# Mutating a nanobody against ribosomal protein uL22

The target is large ribosomal subunit protein uL22 from Myxococcota.

Target sequence: MQARALVRGISMSPRKMRVVANLVRNKSVEHAVGLLDLMPKKAAGIISKAIKSAAANAEERSGGDASIDQLRIHTIAVDGGSIAKRWMPRSMGRANRINHRTSHLTVVVTDDE

Starting nanobody, numbered sequentially along the chain: QVQLVESGGGLVQAGGSLRLSCAASRSTVIPELLGWYRQAPGKQRELVADILSNGAIQYADSVKGRFTIARDNAKNTAYLQMNSLKPEDTAVYYCNAIIQLRDIQQLWGQGTQVTVSS

The two are predicted to dock like this:
Amino acid sequence: MQARALVRGISMSPRKMRVVANLVRNKSVEHAVGLLDLMPKKAAGIISKAIKSAAANAEERSGGDASIDQLRIHTIAVDGGSIAKRWMPRSMGRANRINHRTSHLTVVVTDDE
Amino acid sequence: QVQLVESGGGLVQAGGSLRLSCAASRSTVIPELLGWYRQAPGKQRELVADILSNGAIQYADSVKGRFTIARDNAKNTAYLQMNSLKPEDTAVYYCNAIIQLRDIQQLWGQGTQVTVSS
């Protein structure tokens, strides 16, 4: 059984998100959350919350039979979102000011196989 | 710059034991994670065991009950005791560390060959 969480529109570049996401690929959910909670990085907090959300979805989908200690990370993927165009309302000149990269995070957990 | 210094490994008969060690040298910062992956010829690198700075441990199912990982944070060193070795444990074993300096770094050792003969 699998369950997932999607987090869209993260105000952080995919590269920065992938550095942290790669650290927890194929780990158990408990171990991944434990590792991420030791890190003072914003990306670690975002990913930890997404993993917890996927685990909560797995528990709900299984009717309470899936426990967090039986779950592992099946997929963790970071995709590039749209580049947020920053229009400065008081400026009609060049729009070459700030490009804000966004990310979409997908976490799939499984009760192992 | 942090280096992973590996030792241990070699040739052993099935049922035997080996102990691997891995030290994160040139750093007083303890790694958040130390552990081992292994890679047999033609296969993907797979997790064997790792241990967090808080003592939490994860083992691959294939090694549970046979392998024991421990760490000495004062020496920034991890140890993998491999007991009841089987020919299918034959692989190159790579030390792995995740360390938070100014940035997160994931480090890999050079690898050490473990060969288990029947």
């Amino acid at each position: 059984m699998q369950a997932r969480a999607l987090v869209r529109g993260i105000s952080m570049s995919p590269r920065k998100m992938r550095v942290v996401a790669n650290l927890v690929r194929n780990k158990s959910v408990e171990h991944a959350v434990g590792l991420l909670d030791l890190m003072p990085k914003k990306a670690a907090g975002i990913i930890s919350k997404a993993i917890k959300s996927a685990a909560a979805n797995a528990e709900e989908r299984s009717g309470g039979d899936a426990s967090i200690d039986q779950l592992r990370i099946h997929t963790i993927a970071v995709d590039g979102g749209s580049i947020a165009k920053r229009w400065m309302p008081r400026s009609m000149g060049r729009a070459n000011r700030i490009n804000h990269r966004t990310s979409h995070l997908t976490v799939v957990v499984t009760d192992d196989e | 710059q942090v280096q992973l210094v590996e030792s241990g490994g070699g040739l052993v008969q099935a049922g035997g034991s080996l102990r691997l060690s891995c030290a994160a040298s040139r750093s007083t910062v303890i790694p958040e994670l130390l552990g081992w992956y292994r890679q047999a010829p033609g296969k993907q690198r797979e997790l064997v065991a790792d241990i967090l700075s808080n003592g939490a441990i994860q083992y691959a199912d294939s090694v549970k009950g046979r392998f024991t990982i421990a760490r000495d944070n004062a020496k920034n060193t991890a140890y993998l005791q491999m007991n009841s070795l089987k020919p299918e444990d034959t692989a190159v074993y790579y030390c792995n560390a995740i360390i938070q300096l100014r940035d997160i770094q994931q480090l890999w050792g050079q690898g050490t060959q473990v060969t288990v003969s029947s």

All the structures and binding outcomes here are computed predictions rather than measurements.

## Step 1: I98T

The nanobody's I98, in CDR3, rests against L23 on a target helix. With threonine there, computed binding goes down sharply, and no reliable pose emerges. Threonine is smaller and carries a hydroxyl, so it probably makes a poor partner for the greasy leucine.

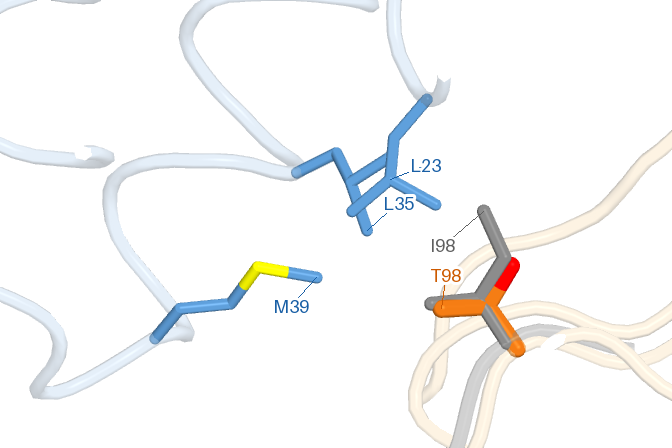
I98T near target L23, L35 and M39, with the old side chain gray, the new one orange and the target's residues blue. Each close-up shows one of several predicted models, with close polar atoms joined by dashes; the discussion ignores those that don't recur across predictions.

## Step 2: Q58R/R102P

In CDR2, Q58 lies against target K27 and H31 and hydrogen bonds to S28, including its backbone. R102 in CDR3 only grazes target K41. Computed binding goes down a long way, leaving the placement uncertain. Arginine could be repelled by K27, or proline could distort CDR3, and the pair can't be separated.

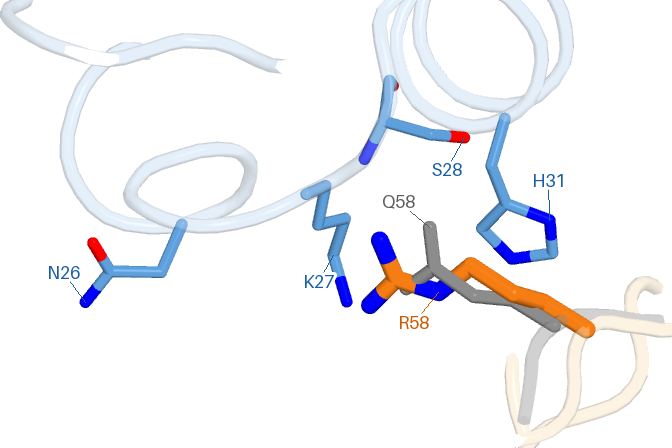
Q58R with target N26, K27, S28 and H31.

## Step 3: D50Q

D50 in CDR2 forms a salt bridge with target K27, and both touches and hydrogen bonds to target H31. Glutamine sends computed binding far down, with no dependable pose. It can still hydrogen bond, but it is longer and neutral, so it likely loses both the fit and the attraction to lysine.

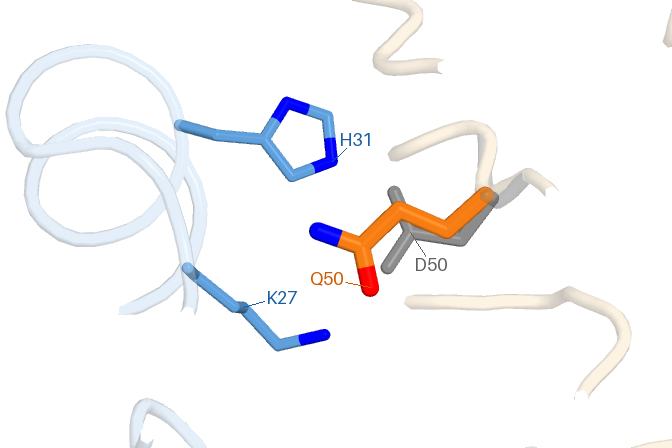
D50Q overlaid beside target K27 and H31.

## Step 4: V29S/Q58L

V29 in CDR1 makes no consistent target contact, while Q58 still sits by target K27, S28 and H31. Computed binding goes up, and this becomes the best design so far.

S29 also stays clear of the target. L58 gives up the hydrogen bonds to S28 but keeps the packing against K27 and H31, so those bonds appear dispensable. Leucine may suit the lysine's hydrocarbon stem and the histidine ring, though S29 could contribute indirectly.

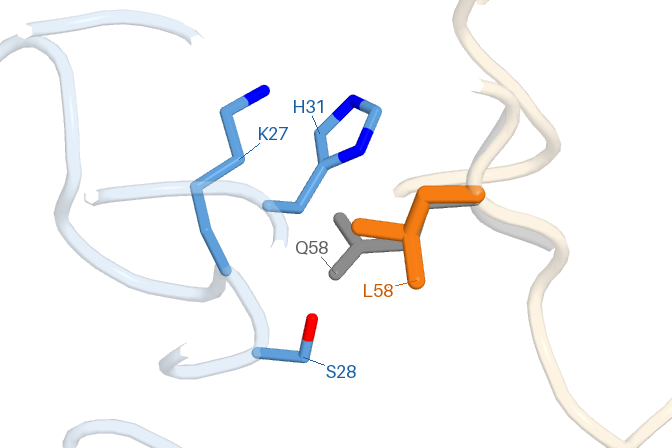
Q58L with target K27, S28 and H31.

## Step 5: D50L/I104L

D50 makes its polar contacts with target K27 and H31, and I104 in CDR3 leans on target L23, M39 and K41. Computed binding goes down steeply, and the complex can't be modelled with confidence. Leucine at 50 can form neither a salt bridge nor a side-chain hydrogen bond, which would fit step 3. The effect of I104L itself is unknown.

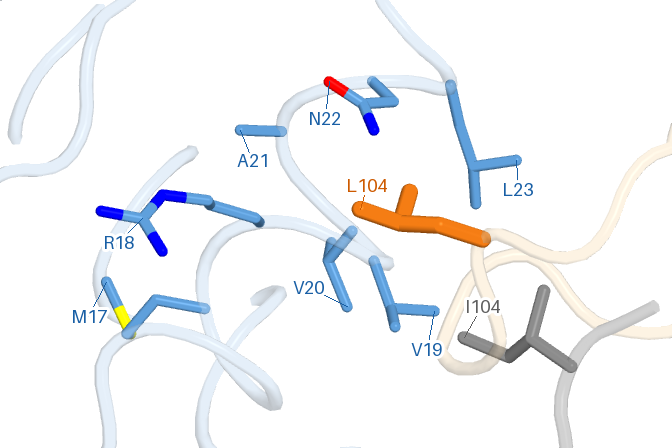
I104L overlaid near the target stretch from M17 to L23.

## Step 6: L58V

The recently added L58 packs against target K27 and H31. Shortening it to valine takes computed binding down heavily, and no clear pose remains. Hydrophobicity alone seems insufficient: leucine and the original glutamine both reach farther than valine, which branches right next to the backbone.

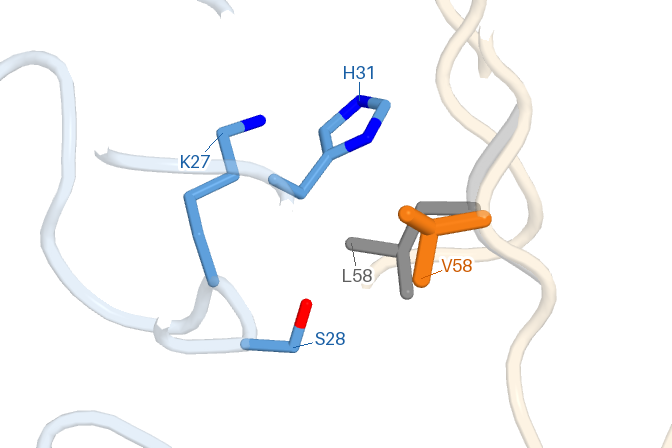
L58V overlaid beside target K27, S28 and H31.

## Step 7: L52F/I98V

L52 in CDR2 nestles against a target helix at H31, G34, L35 and L38, and I98 touches target L23. Computed binding goes down by a wide margin, without a trustworthy pose. Phenylalanine may be too bulky for the shallow hollow over G34, or valine too short to reach L23. Either could be responsible.

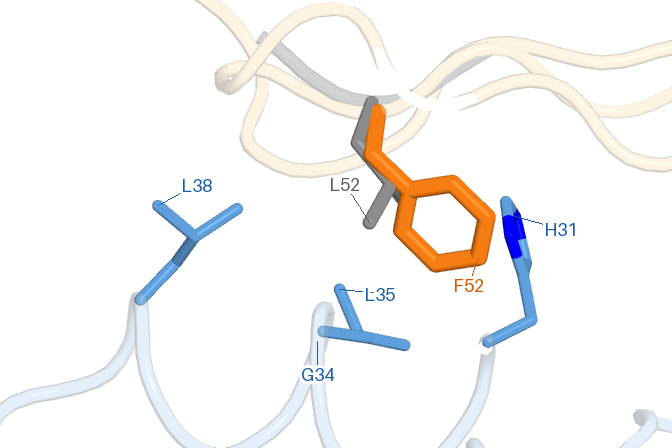
L52F overlaid on target H31, G34, L35 and L38.

## Step 8: L52M

This time L52 changes alone, in its seat among target H31, G34, L35 and L38. Again computed binding goes far down, and the nanobody has no settled placement. Methionine is hydrophobic and similar in volume, but unbranched and flexible, which suggests that this spot selects for leucine's shape.

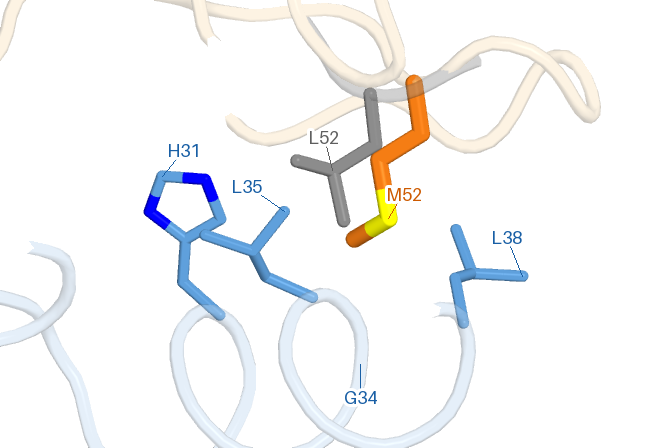
L52M with target H31, G34, L35 and L38.

## Step 9: Q100L/D103E

Both positions are in CDR3, where Q100 rests on target P40 and D103 brushes target K41. Computed binding goes down, and the nanobody adopts a different pose. There, L100 only skims target V19 and E103 has no steady partner. The contacts don't reveal why it moves or which mutation drives it.

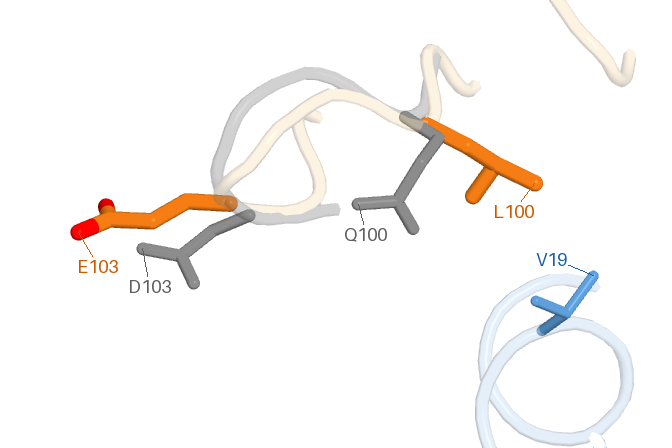
Q100L/D103E near target V19, with the old binder superimposed on the variant's pose.

## Step 10: I98W/Q100E

In the best design so far, I98 contacts target L23 and Q100 contacts target P40. The double mutation brings computed binding down and shifts the pose.

W98 packs against target N22 and L23, while E100 finds no lasting contact. Nanobody Y37 gains a hydrogen bond to target K27, and nanobody L47 and L58 pick up target H31 and L35, respectively. However, D50 loses its salt bridge and L52 slips off H31 and G34. The large tryptophan may pry CDR2 out of place, although E100 could share the blame.

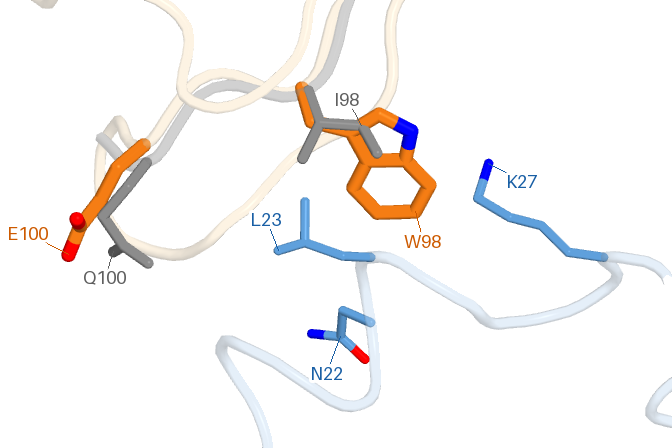
I98W/Q100E with target N22, L23 and K27, the old binder superimposed on the variant's pose.

## Step 11: E32G/L52A

E32 in CDR1 lightly touches target L35 and L38, beside the patch that L52 covers. Computed binding goes down drastically, with no convincing pose. Alanine would leave much of that patch bare, in keeping with the sensitivity of position 52, and glycine may also loosen CDR1.

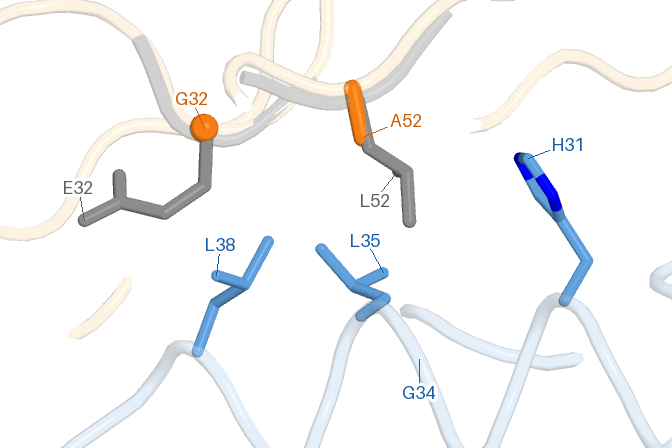
E32G/L52A overlaid on target H31, G34, L35 and L38.

## Step 12: L58V/I98L

L58 sits against target K27 and H31, and I98 against target L23. The result is another large move down in computed binding and an unresolved pose. L58V did this by itself in step 6, so we learn little about leucine at 98.

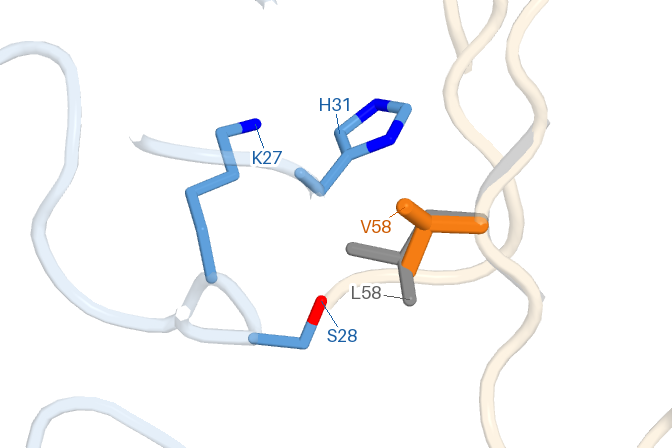
L58V overlaid near target K27, S28 and H31.

## Step 13: D50E/R102K

D50 pairs with target K27 and H31, and in the best design so far R102 has a backbone hydrogen bond with target K41. Both mutations preserve charge, yet computed binding goes down sharply and no firm pose is found. Glutamate's extra carbon may push the carboxylate out of position, a length problem shared with glutamine. R102K can't be ruled out, though.

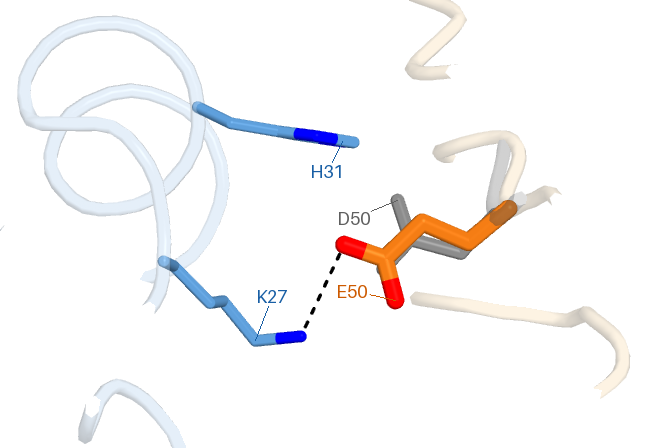
D50E with target K27 and H31.

## Step 14: E32L

E32 has only glancing contact with target L35 and L38. With leucine in its place, computed binding goes up, and the mutation is carried forward.

L32 lightly touches target L35, L38 and M39, and nanobody I98 now packs against L35 too. Since the direct contacts remain faint, the benefit may come from removing a charge beside a hydrophobic patch and letting the neighbors settle closer.

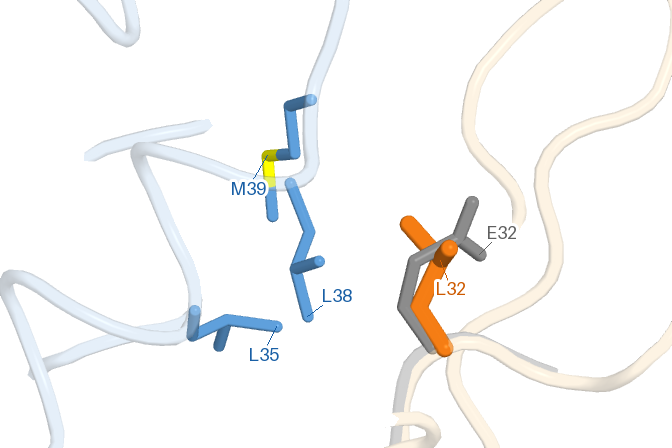
E32L with target L35, L38 and M39.

## Step 15: D103E

D103 just brushes target K41. With glutamate, computed binding stays about level, so aspartate is kept. The longer side chain forms a salt bridge with K41, but I98 loses its contact with target L35. These may offset each other, and exposed salt bridges often add little because water competes for both charges.

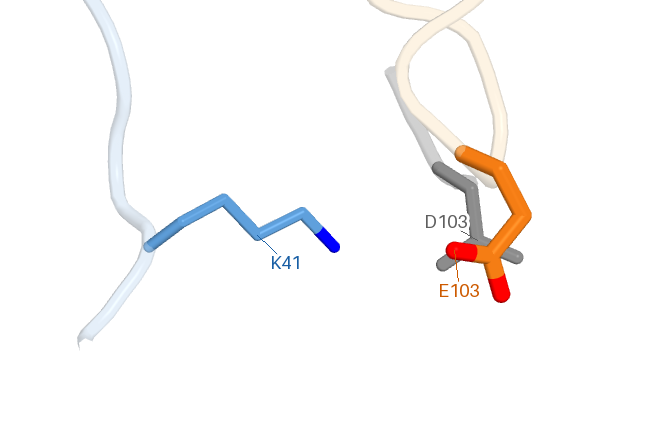
D103E with target K41.

## Step 16: L32R/R102H

L32 skims target L35, L38 and M39, while R102 now has no steady contact. Computed binding goes down. R32 hydrogen bonds to the backbone of target L38, and H102 grazes target K41. Returning a charge to the hydrophobic patch plausibly costs more than the new bond earns, matching step 14, although H102 may play a part.

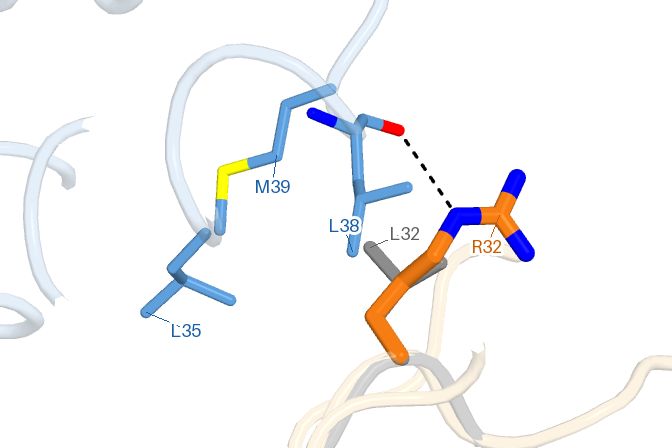
L32R with target L35, L38 and M39.

## Step 17: N54T/Q100L

N54 in CDR2 has no regular target contact, and Q100 lies on target P40. Computed binding goes up, and both mutations are kept.

T54 and L32 now pack against target L38, which L52 no longer contacts. L100 stays on P40, and the modelled complex also shows a salt bridge from D103 to target K41. Threonine's methyl group and leucine both plausibly suit their nonpolar partners. Neither can take sole credit, especially since Q100L accompanied a drop in step 9, with a different partner mutation and background.

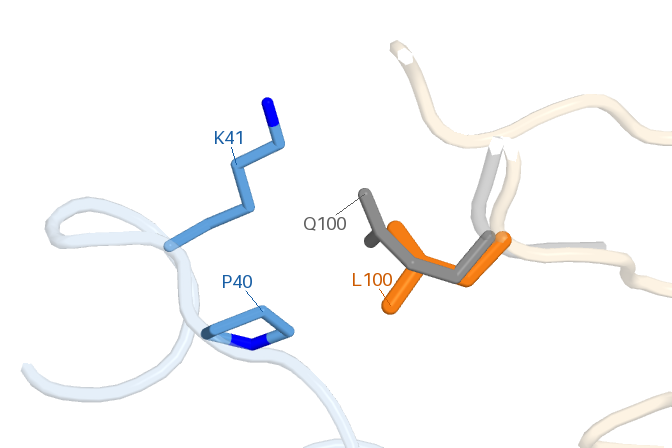
Q100L with target P40 and K41.

## The resulting design

The best design overall comes from step 17 and carries V29S/E32L/N54T/Q58L/Q100L. Its computed binding is far above that of the start, and its interface is predicted with confidence.

Final sequence: QVQLVESGGGLVQAGGSLRLSCAASRSTSIPLLLGWYRQAPGKQRELVADILSTGAILYADSVKGRFTIARDNAKNTAYLQMNSLKPEDTAVYYCNAIILLRDIQQLWGQGTQVTVSS

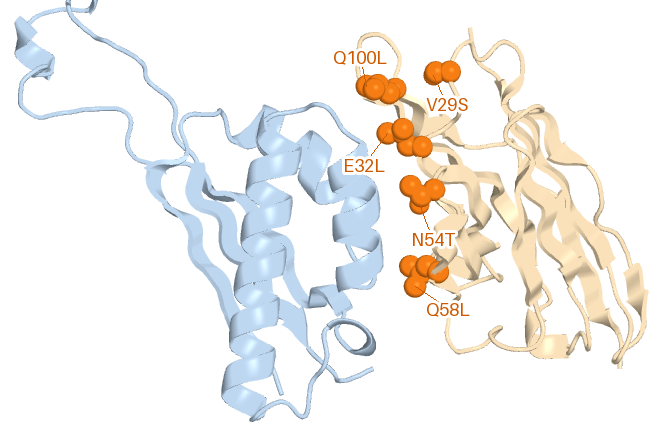
The whole final complex, with the target pale blue, the nanobody pale orange and the side chains that differ from the start as orange spheres.

## What this target wants

The predictions favor a close-fitting hydrophobic surface with a precisely placed charge. In CDR2, that means a short acid, D50, for target K27 and H31, with L58 packing against the same residues. L52 fits over target H31, G34 and L35. Every variant that replaces D50 or L52 has much weaker predicted binding.

Around the target's helical L23, L35 and L38, the predictions favor nonpolar contacts from nanobody L32, L33 and I98, with T54 and Q106 adding packing. At the target's loop from M39 to K41, nanobody L100 covers P40, I104 meets M39 and K41, and D103 pairs with K41. Support for T54, L100 and the replacement of Q58 comes only from paired mutations.

The predictions argue against a charge at 32, threonine at 98, valine at 58 and even conservative swaps at 52. They also give little reason to chase extra polar bonds at the rim at the expense of packing.